The binder, a nanobody, covers a patch of a tetratricopeptide repeat protein from Verrucomicrobiota where a glutamate-rich helix runs beside strands bearing both greasy and charged side chains.

Target sequence: MDILVGASVAELVRDEVYLRSVARVQVKGKTKPVDVFTFTAARGEETDPEFLKWLETYEEALEKFRVRHFTDAKILFSRFLEFYPDDLLAKMYLHRALQYEQAPPDEAWEAIEVFKKK

Starting nanobody: QVQLQESGGGLVQAGGSLKLSCTASGLISSLNAMGWFRQIARKKREFVASISTRAGYTNYLDSVKGRFIISRDDAKNTLYLQMNSLKPEDTAVYYCAARPIGSYGQGPENYAYWGQGTQVTVSS

Predicted structure:
Amino acid sequence: MDILVGASVAELVRDEVYLRSVARVQVKGKTKPVDVFTFTAARGEETDPEFLKWLETYEEALEKFRVRHFTDAKILFSRFLEFYPDDLLAKMYLHRALQYEQAPPDEAWEAIEVFKKK
Amino acid sequence: QVQLQESGGGLVQAGGSLKLSCTASGLISSLNAMGWFRQIARKKREFVASISTRAGYTNYLDSVKGRFIISRDDAKNTLYLQMNSLKPEDTAVYYCAARPIGSYGQGPENYAYWGQGTQVTVSS
Repeated sequence: MDILVGASVAELVRDEVYLRSVARVQVKGKTKPVDVFTFTAARGEETDPEFLKWLETYEEALEKFRVRHFTDAKILFSRFLEFYPDDLLAKMYLHRALQYEQAPPDEAWEAIEVFKKK
Repeated sequence: QVQLQESGGGLVQAGGSLKLSCTASGLISSLNAMGWFRQIARKKREFVASISTRAGYTNYLDSVKGRFIISRDDAKNTLYLQMNSLKPEDTAVYYCAARPIGSYGQGPENYAYWGQGTQVTVSS
């Protein structure tokens, strides 16, 4: 099970764990969207020597996506998925980058997920 | 802790070039990016360019893309900004900055370490 944390919890634990970005989410009752993260690894653990490089690649791909550089996002998410082929977040973002490359979202789009749950 | 020291600023005519340098020392392995910001008086610091530490991915402010080239020399722990085709609107104090692992994005709030700044002035 993946655990999701917001930016304030992320700040409390960031020296203890490696987090990665999941989404920017508009939450009912909040005036600003919140950044949501998930746990990837504890800091100081013995890890694949390429782990930090691929975390870096994922986060750069997401930044390209957020600034509407969809071709670059596509390239970087595809590169990440060559190493982590079963990663659901990267698959989702690659799919969106492919769609938006061909049919860009309107100018008001800000890469914000909206939940309308009652 | 990381210390950053810029050099290479100065006065140049429009159309000219400058190369900024930033030497980094300290716990460099704790970083995921280094970059350049600029500040015109009484305005917020503006992202200019960054390069990621391990994979070398670059990002540029759209208005400088194609004119500015960020690079690094890992052996010297030195970040560079080659600024070509300079315009009067590029006049600013340029800051070297570094982003720790766990922080992401182009905003200055994501960068924990800053140099003192170097003035770049582009005359018309």

Residues are numbered sequentially along each chain, not by an antibody scheme. All structures and effects here are computed predictions, judged at the interface rather than measured. Each candidate is compared with the reference, the best design so far.

## Ser52 and Arg54

Q: In the binder's CDR2 loop, Ser52 hydrogen-bonds to target Glu56, and Arg54 rests on target Leu52 and Lys53. What do Ser52 to Ala and Arg54 to Glu do to binding?

A: They sharply weaken predicted binding, leaving no reliable pose. Losing a hydroxyl and bringing negative charge to an acidic helix could both hurt.

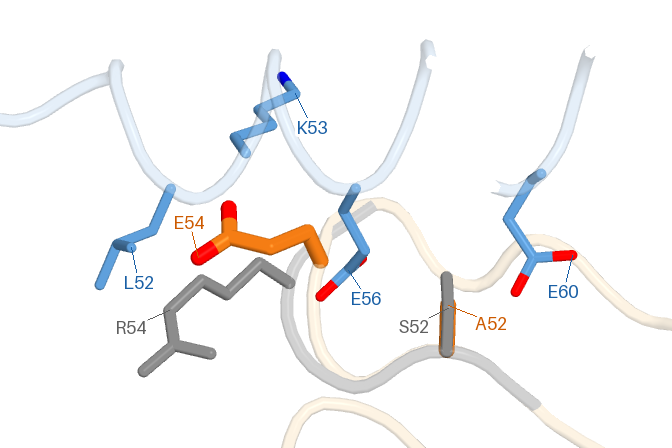
Ser52 to Ala and Arg54 to Glu, overlaid on the earlier pose near target Leu52, Lys53, Glu56 and Glu60, with old side chains gray, new ones orange and target residues blue. These views use one predicted model apiece and draw its polar contacts as dashes; the text follows the consensus of the predictions, so the two can differ.

## Ser52 and Tyr104

Q: Ser52 sits against target Glu56 and Glu60, while Tyr104 in CDR3 touches target Glu59 and hydrogen-bonds to Leu19's backbone. Would Ser52 to Phe with Tyr104 to Trp make binding worse or better?

A: Better, by prediction, and this becomes the reference. Phe52 lies across target Glu56, Glu59 and Glu60. Trp104 keeps the backbone bond and adds target Arg20, Phe37, Leu55 and Glu56. The larger rings probably bury enough surface to outweigh lost polar contacts, including binder Arg99's salt bridge to target Glu60.

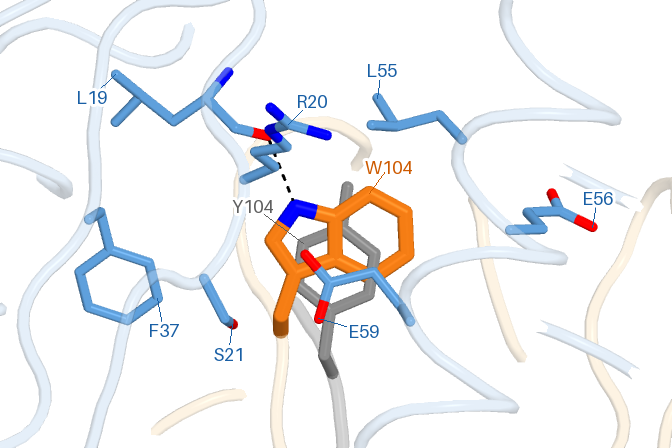
Tyr104 to Trp beside target Leu19, Arg20, Phe37, Leu55, Glu56 and Glu59.

## Asn59 and Gly102

Q: Binder Asn59 hydrogen-bonds to target Glu60, and Gly102 grazes target Arg14, Leu19 and Arg43. Would a candidate with Asn59 to Asp and Gly102 to Val bind less well?

A: Yes, less well in the model. Asp59 forms a salt bridge with target Lys64 but sits near Glu60, which may repel it. Val102 meets target Arg14, while its neighbors lose hydrogen bonds to Arg14 and Arg43.

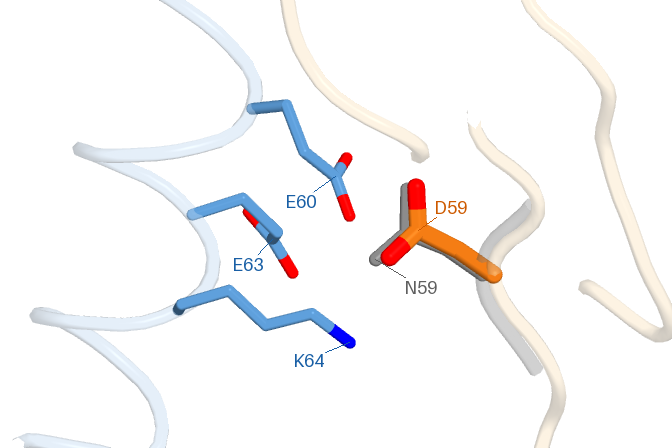
Asn59 to Asp near target Glu60, Glu63 and Lys64.

## Thr53 and Ser103

Q: Binder Thr53 brushes target Glu56, and Ser103 hydrogen-bonds to target Arg14. Weaker or stronger: the binder with Thr53 to Ser and Ser103 to Gly?

A: Neither, in the prediction, so the reference stays. Ser53 remains peripheral and Gly103 makes no lasting contact, suggesting that the bond to Arg14 is dispensable.

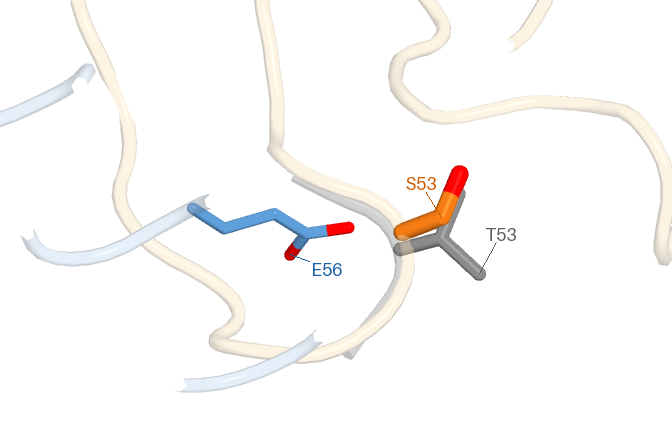
Thr53 to Ser beside target Glu56.

## Asn32 and Tyr57

Q: Asn32 in CDR1 skims target Glu56. Tyr57 in CDR2 hydrogen-bonds to target Thr57 and lies against Glu60 and Leu76. Do Asn32 to His and Tyr57 to His leave affinity intact?

A: No, predicted affinity drops steeply. His32 settles against target Glu56. His57 keeps the hydrogen bond but loses packing with target Thr57 and Leu76, so its smaller ring may leave this spot underfilled.

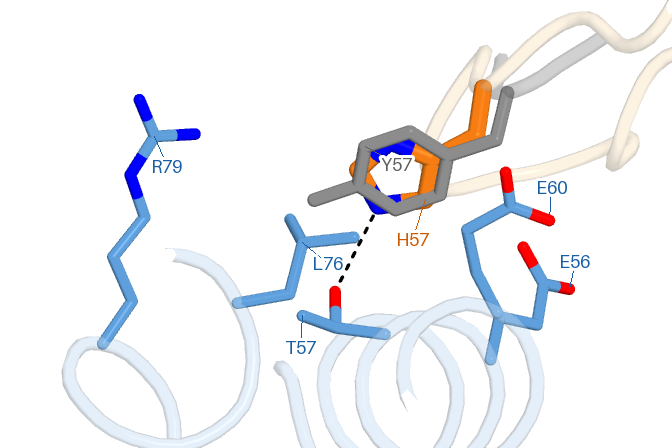
Tyr57 to His among target Glu56, Thr57, Glu60, Leu76 and Arg79.

## Tyr57 and Arg99

Q: Binder Tyr57 spans target Thr57, Glu60 and Leu76, while Arg99 now has no steady partner. Can Tyr57 to Trp with Arg99 to Asp out-bind the reference?

A: No, it is predicted to fall far short, with no dependable placement. Tryptophan may fit poorly, or the added acid may be repelled by the target's glutamates.

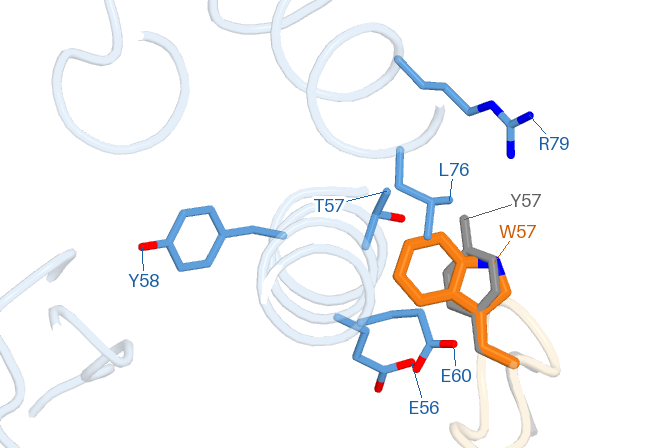
Tyr57 to Trp, overlaid on the earlier pose near target Thr57, Glu60, Leu76 and Arg79.

## Gly56 and Ile101

Q: Binder Gly56 just reaches target Glu56. Ile101 leans on target Tyr18, its backbone hydrogen-bonding to Arg43. What do Gly56 to Glu and Ile101 to Leu do to binding?

A: They weaken computed binding. The new glutamate finds no partner, and Leu101 rests on target Arg43, giving up Tyr18 and the hydrogen bond. Unpaired charge beside the acidic helix is one plausible cost.

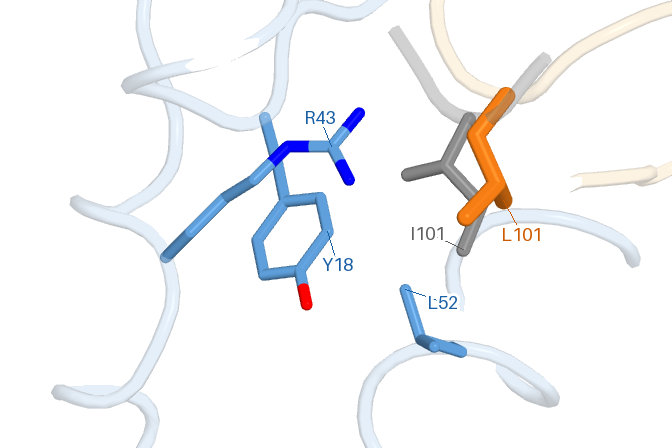
Ile101 to Leu near target Tyr18, Arg43 and Leu52.

## Arg54 and Ile101

Q: Binder Arg54 lies along target Leu52 and Lys53 and now salt-bridges Glu56, while Ile101 contacts target Tyr18 and Arg43. Would Arg54 to Trp with Ile101 to Gln be worse or better?

A: Neither, as modelled, and the reference stands. Trp54 loses the salt bridge but keeps a backbone bond to target Glu56 and extends to Pro49. Gln101 retains only target Tyr18. Extra packing may offset the lost polar contacts.

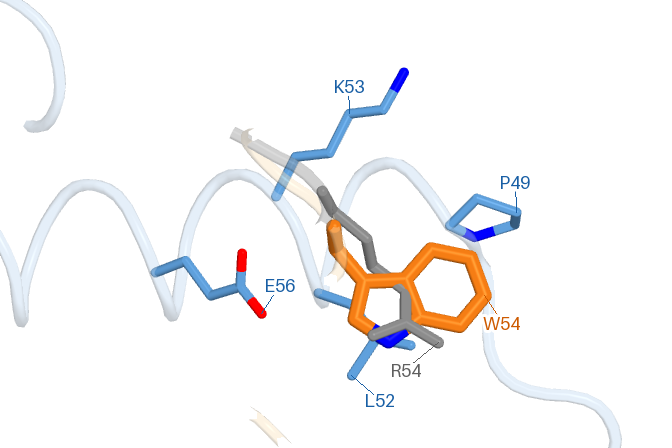
Arg54 to Trp against target Pro49, Leu52, Lys53 and Glu56.

## Phe52 and Gly105

Q: Binder Phe52 covers target Glu56, Glu59 and Glu60, and Gly105 makes no steady contact. Would Phe52 to Pro with Gly105 to Ser bind less well?

A: Yes, far less well by prediction, and the pose becomes uncertain. Proline lacks the ring's broad face, and either mutation could distort its loop.

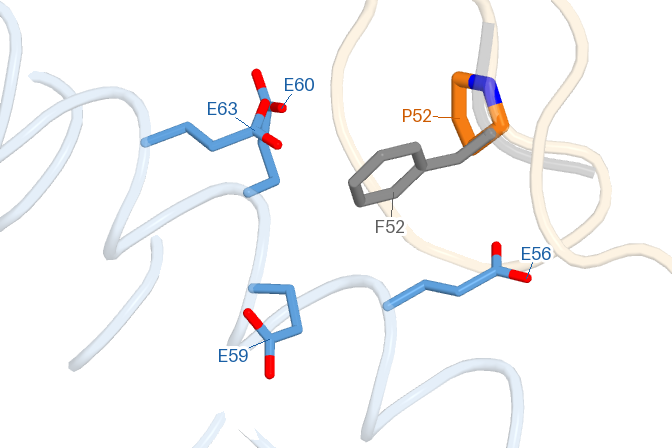
Phe52 to Pro, overlaid on the earlier pose near target Glu56, Glu59, Glu60 and Glu63.

## Phe52 and Tyr57

Q: The binder's Phe52 and Tyr57 both press on target Glu60. Weaker or stronger: Phe52 to Tyr with Tyr57 to Lys?

A: Much weaker in the model, with no convincing complex. Lysine's charge might seem suited to this helix, but it probably cannot replace a ring against target Leu76. The added hydroxyl at 52 may also interfere.

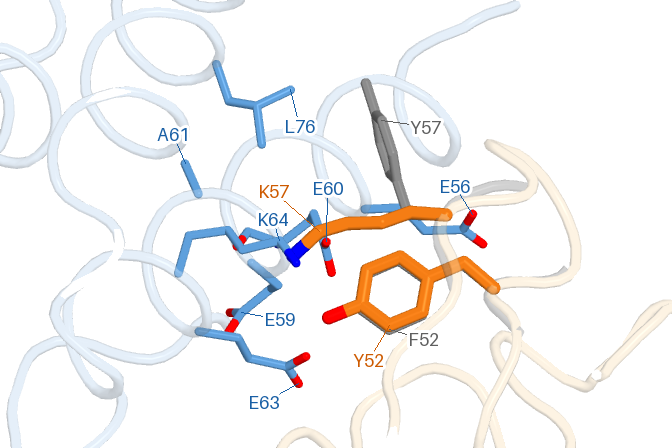
Phe52 to Tyr and Tyr57 to Lys, overlaid on the earlier pose near target Glu56, Glu59, Glu60 and Leu76.

## Asn32 and Asn59

Q: Binder Asn32 lightly touches target Glu56, and Asn59 hydrogen-bonds to target Glu60. Do Asn32 to Gln and Asn59 to Phe leave affinity intact?

A: No, expected affinity plunges and the binding position is unresolved. Phenylalanine cannot make that hydrogen bond and may crowd a charged patch, though Gln32 could share the blame.

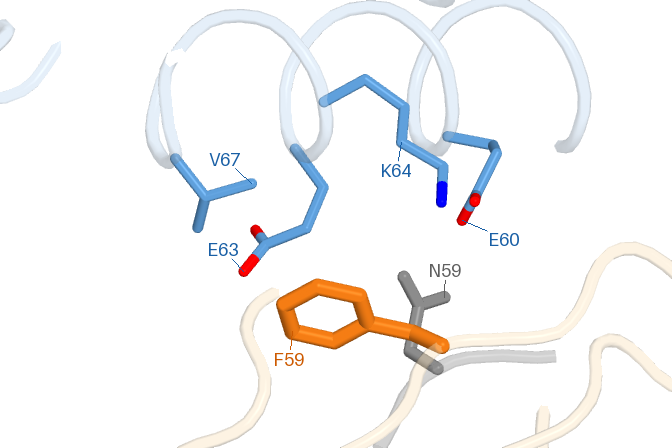
Asn59 to Phe near target Glu60, Glu63, Lys64 and Val67.

## Phe52 and Ile101

Q: Binder Phe52 lies on the helix's glutamates, and Ile101 meets target Tyr18 and Arg43. Can Phe52 to Gly with Ile101 to Pro out-bind the reference?

A: No, it trails badly in the prediction, without a trustworthy pose. Glycine removes the ring's packing, and proline may reshape CDR3.

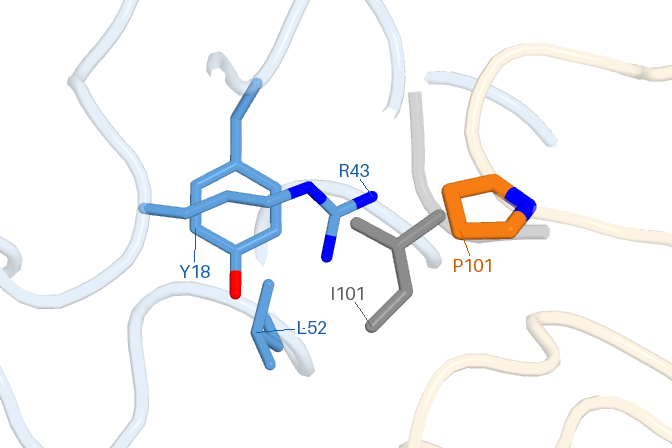
Ile101 to Pro near target Tyr18, Arg43 and Leu52.

## Tyr57 and Ala112

Q: Binder Tyr57 reaches target Thr57 and Leu76, while Ala112 in CDR3 has no regular contact. What do Tyr57 to Gln and Ala112 to His do to binding?

A: They greatly weaken modelled binding, and no clear pose emerges. Glutamine can hydrogen-bond but probably misses tyrosine's flat packing surface; His112's share is unknown.

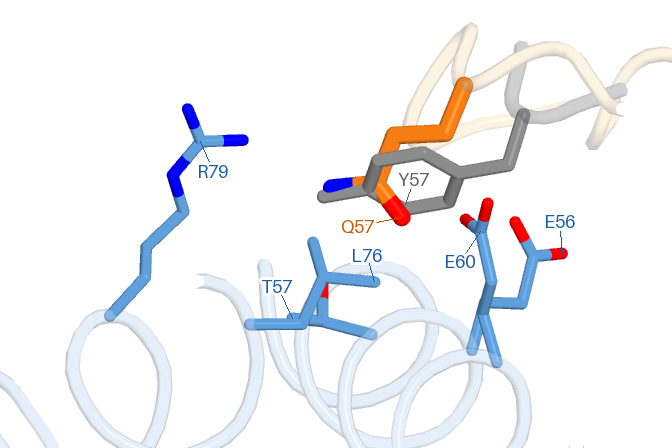
Tyr57 to Gln near target Thr57, Glu60, Leu76 and Arg79.

## Tyr57 and Ile101

Q: Binder Tyr57 rests on target Glu60 and Leu76, and Ile101 on target Tyr18. Would Tyr57 to Asp with Ile101 to Leu be worse or better?

A: Far worse, computationally, with the binder's placement in doubt. Aspartate removes the ring and likely repels target Glu60. Leu101, present in an earlier weaker candidate, may contribute.

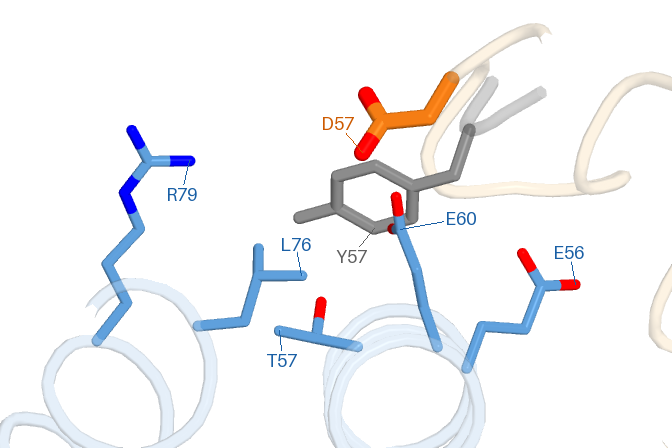
Tyr57 to Asp near target Glu56, Thr57, Glu60 and Leu76.

## Pro100 and Gly102

Q: Binder Pro100 and Gly102 both skirt target Arg14, and Gly102 also brushes Leu19 and Arg43. Would Pro100 to Ile with Gly102 to Val bind less well?

A: No, it is predicted to bind better, and it becomes the reference. The pose shifts: Ile100 and Ile101 pack against target Arg14, Val102 takes up target Arg20, Phe37 and Glu59, and Trp104 moves toward target Ala23. Val102 earlier accompanied Asp59 in a weaker candidate, so its value may depend on its partner mutation.

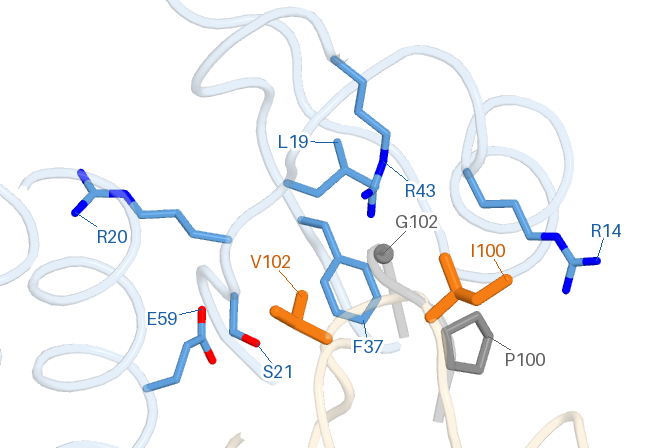
Pro100 to Ile and Gly102 to Val, with the old binder overlaid on the new pose, near target Arg14, Arg20, Phe37 and Glu59.

## What this target wants

The best design carries Ser52 to Phe, Pro100 to Ile, Gly102 to Val and Tyr104 to Trp. Its predicted binding is far better than the start's, with moderate confidence in the interface.

Final nanobody: QVQLQESGGGLVQAGGSLKLSCTASGLISSLNAMGWFRQIARKKREFVASIFTRAGYTNYLDSVKGRFIISRDDAKNTLYLQMNSLKPEDTAVYYCAARIIVSWGQGPENYAYWGQGTQVTVSS

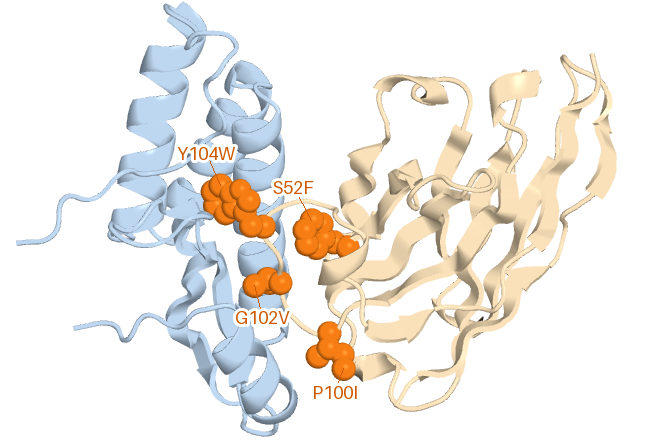
The final complex, with the target pale blue, the binder pale orange and side chains that differ from the start as orange spheres.

Mutations came in pairs, so individual roles are inferred. In CDR2, the predictions favor Phe52 across the target's glutamates, Tyr57 against target Thr57 and Leu76, and a neutral hydrogen-bond donor, Asn59, facing target Glu60. Position 54 appears to accept arginine or tryptophan, with its backbone bonded to target Glu56.

In CDR3, they favor branched hydrophobic side chains at 100 to 102, covering target Arg14 and Phe37, and a large ring at 104, where tryptophan finally contacts target Ala23, Arg24, Asp35, Leu62 and Arg66.

They argue against replacing Phe52 or Tyr57, putting bulk at 59, or adding acidic residues near the helix. Even on this charged surface, the predicted gains come with added nonpolar packing.